A histidine, set in a helix between a glutamine and an aspartate, is the landmark of this part of the target, a CopG family ribbon-helix-helix protein from Thermofilaceae. More histidines lie along a nearby strand. Every effect reported here comes from rating a predicted interface, so structures and outcomes alike are computed, not measured.

The target sequence is: MRRISLTLPDEVYNALEELAEKMRIDNRSRLIADIIMAHSVSVLEEEKKYAGSIVILYDHSRGETVYAVTDLQHDFPEVHASLHMHLGEDLCVEILAVKGEGKRLRSLLAKLREVSGVITVQYTVVPIQ

The starting design, an 84-residue minibinder, is: GEAERERYRREVERLQREMEELAENSDLGDPAVQRRLRELFRELVVQENRLYAGDDNVVYIKLKPRGGEDYLWYAYVLRPPRRQ

Backbone model:
Amino acid sequence: MRRISLTLPDEVYNALEELAEKMRIDNRSRLIADIIMAHSVSVLEEEKKYAGSIVILYDHSRGETVYAVTDLQHDFPEVHASLHMHLGEDLCVEILAVKGEGKRLRSLLAKLREVSGVITVQYTVVPIQ
Amino acid sequence: GEAERERYRREVERLQREMEELAENSDLGDPAVQRRLRELFRELVVQENRLYAGDDNVVYIKLKPRGGEDYLWYAYVLRPPRRQ
């Protein structure tokens, strides 16, 4: 356990206290550690292994979009399963269950974002090695 | 409409049968077979999206076997609210 001391601008300190209230976390050290760990996971280390999900919002009315999204799931063994739901006539939200190295997941995320008709790509993964 | 939905349903059924027959009667290690299954699967997903467009009670689930080569797996689950 290492100790640090921080001096924050008033605006940042107030934001930290508001986050603590919203997240119902009274311990400032725990709140800061949680924020750091959440950010560290979002920076995918190339050779570290992760498991979790990728969430895609896309326009399925265009066959080419569906083809490309499906093709990427085939090309990446890291995708083990998916489910999707319709959000009206034209939109799907699709959730990919993924496991693999950070470099592979980063490549998948980049390729998904390049597909015409894909609107949003977000992910939540945890390190597993 | 209903006529379009019935056409999409027939296409889904045709594609499912074609994929099953190809998988049962072919060497799955053959790149040509893998390419054909991949093409059929992409078309199947397109037709299923057309068939169920706008249906907010359909949850569509796709599963890949270990190895990532099998596009024959999918399942869908209709999840209506329970009354009881």
């Amino acid at each position: 356990m290492r100790r640090i001391s921080l001096t924050l601008p008033d605006e940042v300190y107030n934001a930290l206290e508001e986050l603590a209230e919203k997240m119902r976390i009274d311990n400032r050290s725990r709140l800061i550690a949680d924020i750091i760990m959440a950010h560290s996971v979002s920076v995918l280390e190339e050779e570290k292994k992760y498991a979790g999900s990728i969430v895609i919002l896309y326009d399925h009315s265009r066959g080419e979009t569906v083809y490309a999204v499906t093709d990427l799931q085939h090309d990446f063994p890291e995708v083990h399963a998916s489910l999707h739901m319709h959000l009206g006539e034209d939109l799907c939200v699709e959730i990919l269950a993924v496991k693999g190295e950070g470099k592979r997941l980063r490549s998948l995320l980049a390729k998904l974002r390049e597909v015409s008709g894909v609107i949003t790509v977000q992910y939540t993964v945890v390190p597993i090695q | 409409g209903e006529a379009e939905r019935e056409r999409y349903r027939r296409e889904v059924e045709r594609l499912q049968r074609e994929m099953e027959e190809l998988a049962e009667n072919s060497d799955l290690g053959d790149p040509a077979v893998q390419r054909r299954l991949r093409e059929l699967f992409r078309e199947l997903v397109v037709q299923e999206n057309r068939l169920y467009a706008g249906d907010d009670n359909v949850v569509y689930i796709k599963l890949k076997p270990r190895g990532g080569e099998d596009y024959l797996w999918y399942a869908y689950v209709l999840r209506p609210p329970r009354r009881q």

The model finds no reliable way to place this design on the target. Each variant mutates the incumbent, the best design so far, and is compared with it.

R42E, in the binder's second helix, is predicted to destabilize the complex. The mutation reverses a charge, but neither arginine nor glutamate yields a dependable binding mode, so there are no contacts to compare. The starting design remains the incumbent.

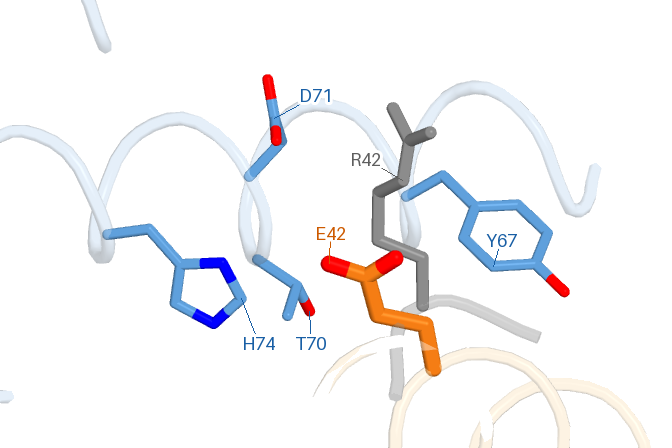
R42E near target Y67, T70, D71 and H74, with the old side chain gray, the new one orange and target residues blue. In every panel, a dashed line is a polar contact in that particular model; the description keeps to bonds found in a majority of the models.

V45F + N49D is computed to be unfavorable. It puts an aromatic ring and a negative charge about one turn apart on the same helix. The binder's placement stays uncertain, and the cost cannot be assigned to either mutation alone.

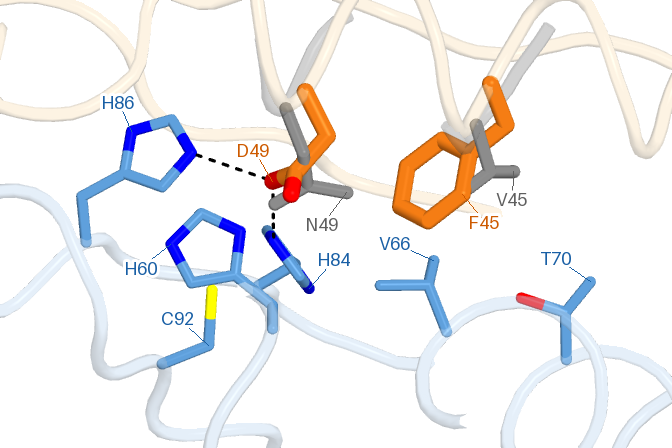
V45F + N49D with target H60, V66, T70, H84, H86 and C92.

F41K + V46L is predicted to be harmless, though it brings no gain. The second helix trades an aromatic side chain for a charged one and a valine for a larger leucine, still without settling on the target. A tie between two poorly placed designs says little about either position, and the incumbent stays.

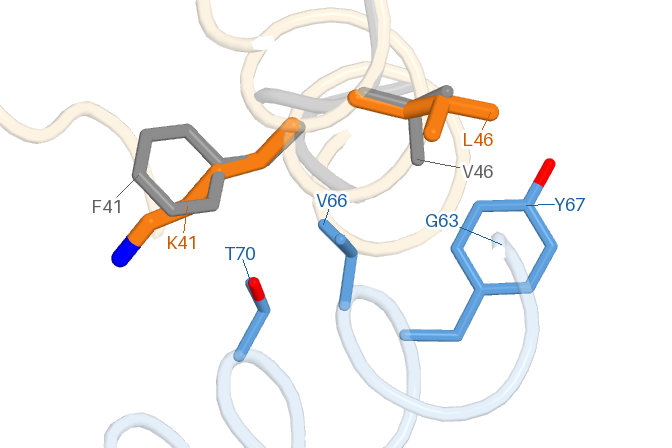
F41K + V46L with target G63, V66, Y67 and T70.

With E43L, the predicted effect is harmful. Leucine removes a charge from the second helix and adds hydrophobic surface, but no trustworthy interface emerges to explain the decline.

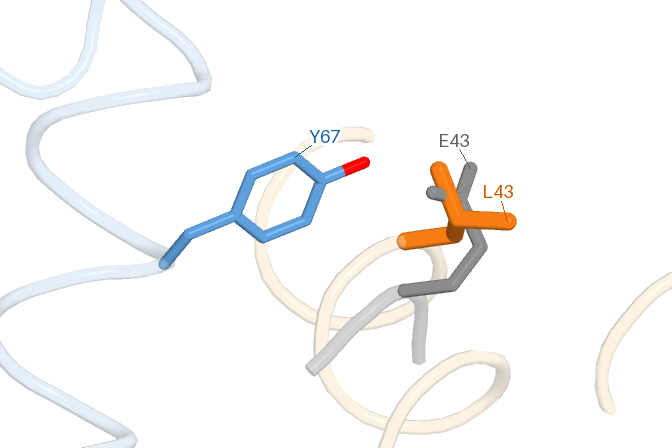
E43L with target Y67.

D55N, in the loop after that helix, is computed to be unfavorable. Asparagine keeps roughly the shape of aspartate without its charge. With the docking unresolved, contacts offer no reason for the result.

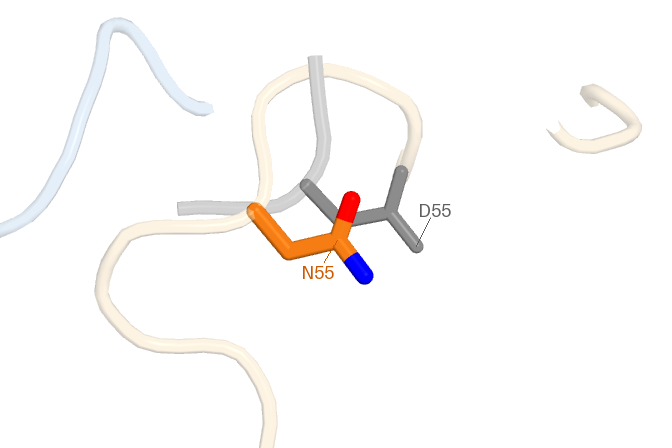
D55N, with no target residue close enough to be drawn.

In the binder's first strand, K64S is predicted to destabilize the complex. Serine gives up both the reach and the positive charge of lysine, though the model is too unsure of the arrangement to show whether either matters.

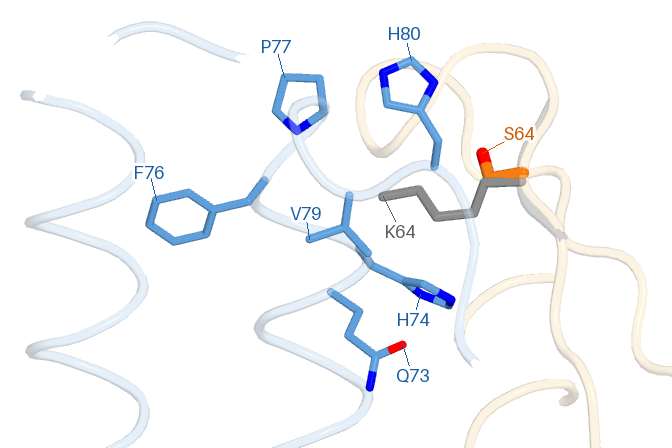
K64S with target Q73, H74, F76, P77, V79 and H80.

G54K is predicted to be harmful. Glycine lets a loop adopt backbone angles that lysine finds costly, so the binder's own shape may suffer. That is only an inference, since neither version docks convincingly.

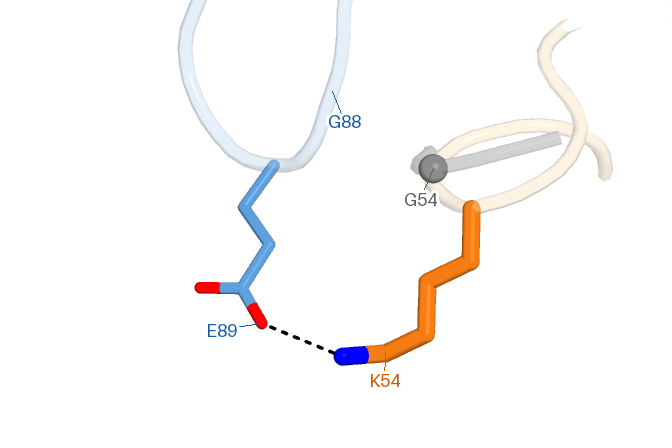
G54K with target G88 and E89.

R38K, back in the second helix, is computed to be unfavorable. The positive charge survives, but a single amine replaces the broad guanidinium group and offers fewer ways to hydrogen bond. No particular lost contact can be identified.

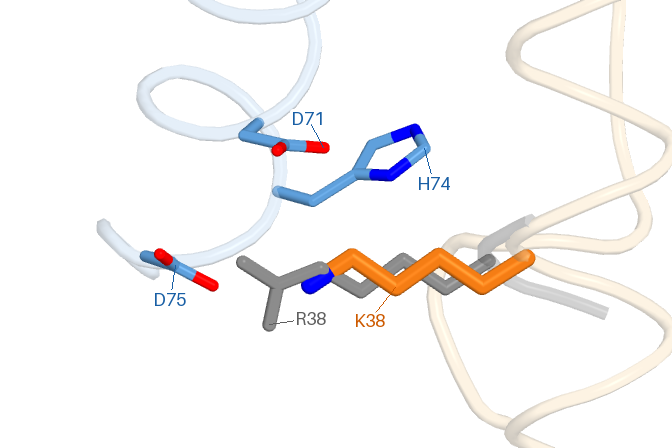
R38K with target D71, H74 and D75.

For Y71E, the prediction is a destabilized complex. An aromatic residue in a binder loop becomes a smaller, acidic one. The binder still lacks a defined position, leaving the cause open.

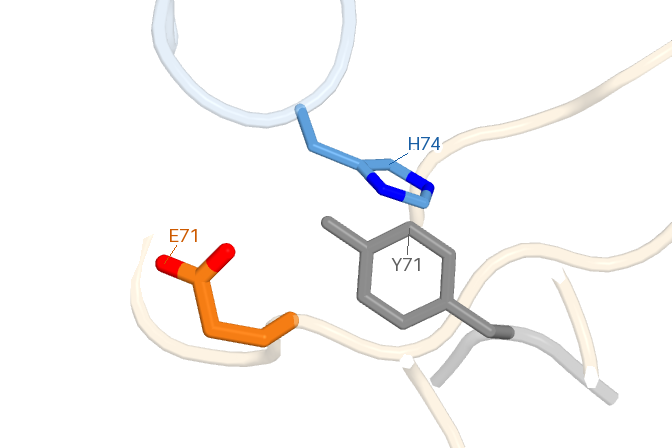
Y71E with target H74, the old binder laid onto the new pose.

K62P is predicted to be harmful. Proline has no backbone NH to donate and generally fits poorly within a strand, which is a plausible liability in the binder's first strand, although there is no credible interface to check it against.

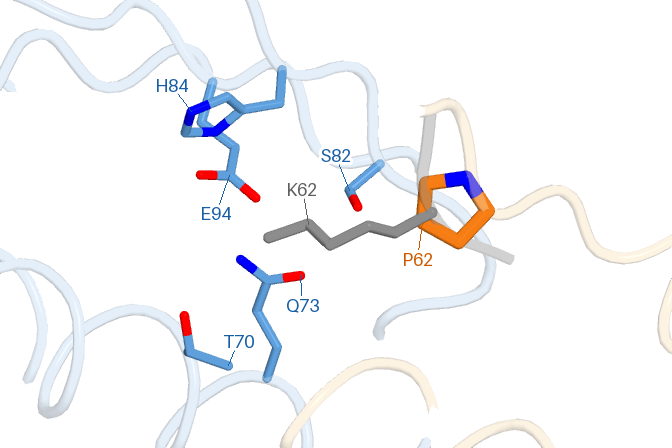
K62P with target T70, Q73, S82, H84 and E94.

Y52M, late in the second helix, is computed to be unfavorable. A flexible thioether chain replaces the ring and its hydroxyl, and the geometry is too uncertain to say why that hurts. The incumbent is still the starting design.

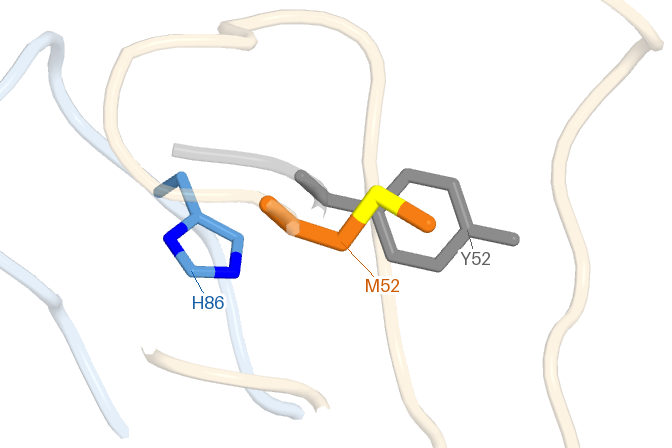
Y52M with target H86.

R42N is predicted to stabilize the complex by a wide margin. Where the arginine version has no reliable placement, the binder now takes up a defined position. Its N42 rests against target Y67, T70 and D71 and forms hydrogen bonds with D71 and H74.

A short, neutral amide can both donate and accept hydrogen bonds, which suits a spot bordered by an aspartate and a histidine. Arginine may be too long to fit between the helices, even though its charge complements target D71. Glutamate is also longer than asparagine and would bring a like charge to that aspartate. This variant becomes the incumbent.

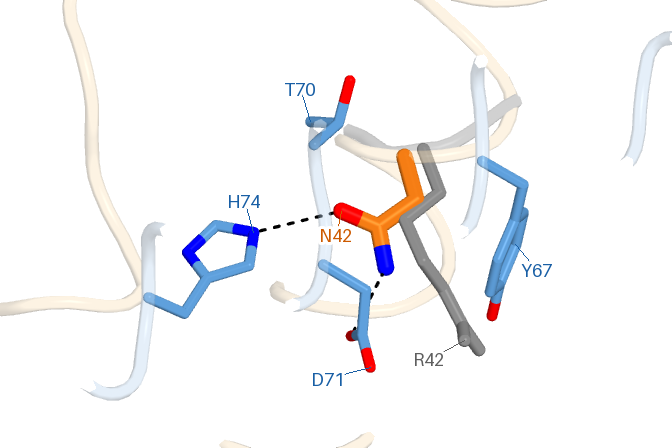
R42N with target Y67, T70, D71 and H74.

K64E is computed to be strongly unfavorable. In the incumbent, binder K64 makes a main-chain hydrogen bond with the backbone of target H80; with glutamate, the model loses confidence in the whole arrangement. Glutamate could in principle make the same backbone bond, so that contact alone does not explain the drop. Since serine also fared worse here, the length or positive charge of lysine probably matters. K64 stays.

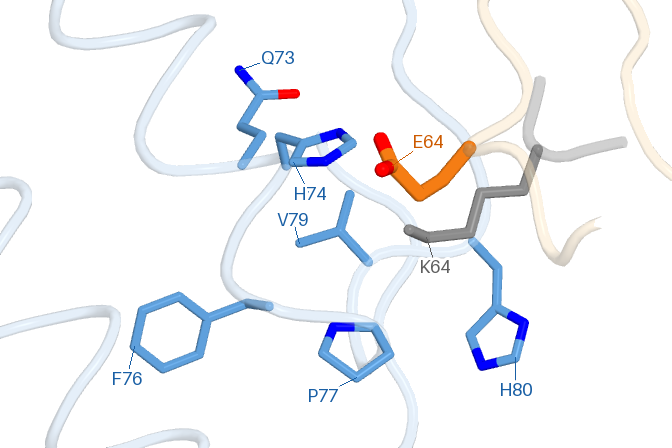
K64E with target Q73, H74, F76, P77, V79 and H80.

D56E is predicted to be helpful. From its binder loop, the aspartate only grazes target H86, whereas glutamate lies against target L87 and hydrogen bonds to the backbone of G88. The charge is unchanged, so the likely advantage is the extra methylene, which lets the carboxylate reach the target's loop. The new incumbent carries R42N + D56E.

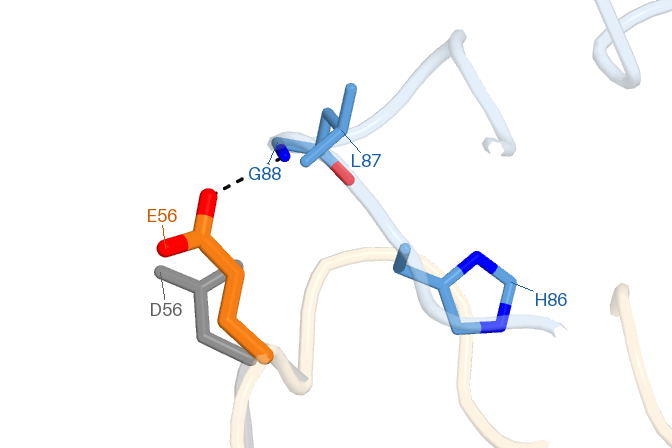
D56E with target H86, L87 and G88.

N49D + Y60F is computed to be favorable. Before the change, binder N49 sits against target V66 and H86 and hydrogen bonds to H84. D49 instead hydrogen bonds to target H60, H84 and H86, and also leans on H60. A carboxylate is a natural partner for clustered histidines, whose rings can donate hydrogen bonds and may carry some positive charge.

In the binder's first strand, F60 keeps the tyrosine's backbone pairing with target H84 and its packing against H84 and H86, but gives up the hydrogen bond to H86. Elsewhere, binder V46 loses touch with target G63, binder G54 loses its backbone bond with target G88, and binder E56 moves off target L87.

The histidine network is an appealing explanation for the net gain, but neither mutation is tested alone. N49D was also part of an unfavorable pair with V45F, in a design still carrying R42, so the partner mutation or the background evidently matters. Both N49D and Y60F pass into the incumbent.

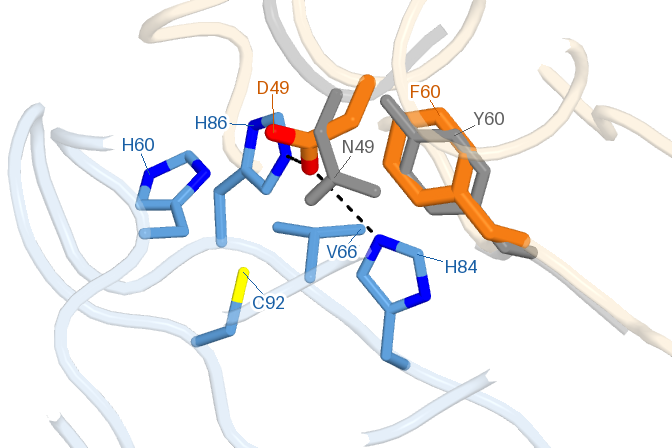
N49D + Y60F with target H60, V66, H84, H86 and C92.

V46Y + K62H is predicted to destabilize the complex severely. Binder V46 nestles against target V66 and Y67, while the much larger tyrosine contacts G63 instead. Binder H62 retains the lysine's hydrogen bonding to target S82, including the backbone pairing, but loses the salt bridge to E94, as might be expected of a shorter, mostly neutral side chain.

Binder R50 gains a hydrogen bond to target H60, but binder D49 loses its bond to target H84 and binder W73 its bond to target H74. Crowding between the helices and the missing charge pair could both contribute, and this variant cannot separate them. Neither mutation is kept.

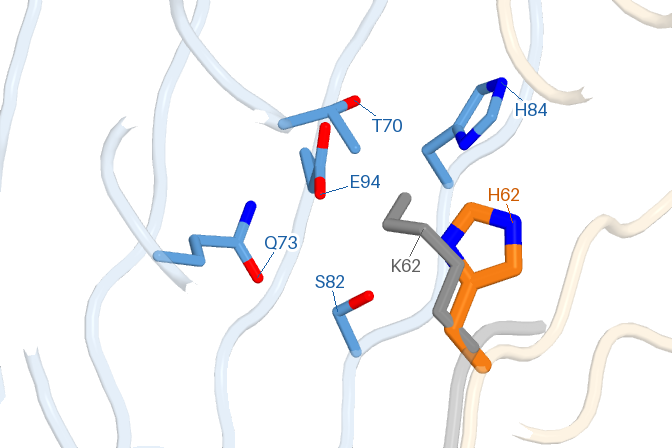
K62H with target T70, Q73, S82, H84 and E94.

The best design overall is R42N + N49D + D56E + Y60F. It is predicted to form a far more stable complex than the starting design, and its interface is modelled with confidence.

Its sequence is: GEAERERYRREVERLQREMEELAENSDLGDPAVQRRLRELFNELVVQEDRLYAGDENVVFIKLKPRGGEDYLWYAYVLRPPRRQ

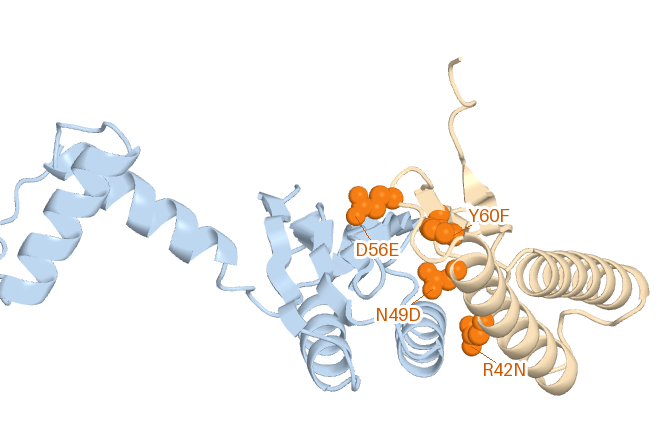
The whole final complex, with the target pale blue, the binder pale orange and the side chains that differ from the start as orange spheres.

For this target, the predictions favor a binder that lays a helix along the target's helix and pairs a strand with the target's strand. On the binder helix, the clearest preference is for a short, neutral amide at position 42, bonding to target D71 and H74. Around it, binder R38 forms salt bridges with target D71 and D75, F41 covers target T70 and H74, and the compact V45 and V46 meet target T70, V66 and Y67. An aspartate at binder position 49 suits target H60, H84 and H86, at least in the company of F60. Beyond the helix, the longer acid at position 56 reaches the backbone of target G88.

Along the binder strand, the modelled interface relies on backbone pairing of F60 and K62 with target H84 and S82, and on hydrophobic V59, I61 and L63 against target M85, L83 and A81. Lysine is favored at position 62, opposite target E94, and at position 64, which in the final model bonds to the backbone of target F76. Binder W73 adds an aromatic surface against target Q73 and H74.

The predictions argue against arginine or glutamate at binder position 42, glutamate at 64, and tyrosine at 46 combined with histidine at 62. The other unfavorable mutations, including proline in the strand, are weaker warnings, because they were judged in a binder with no settled place on the target.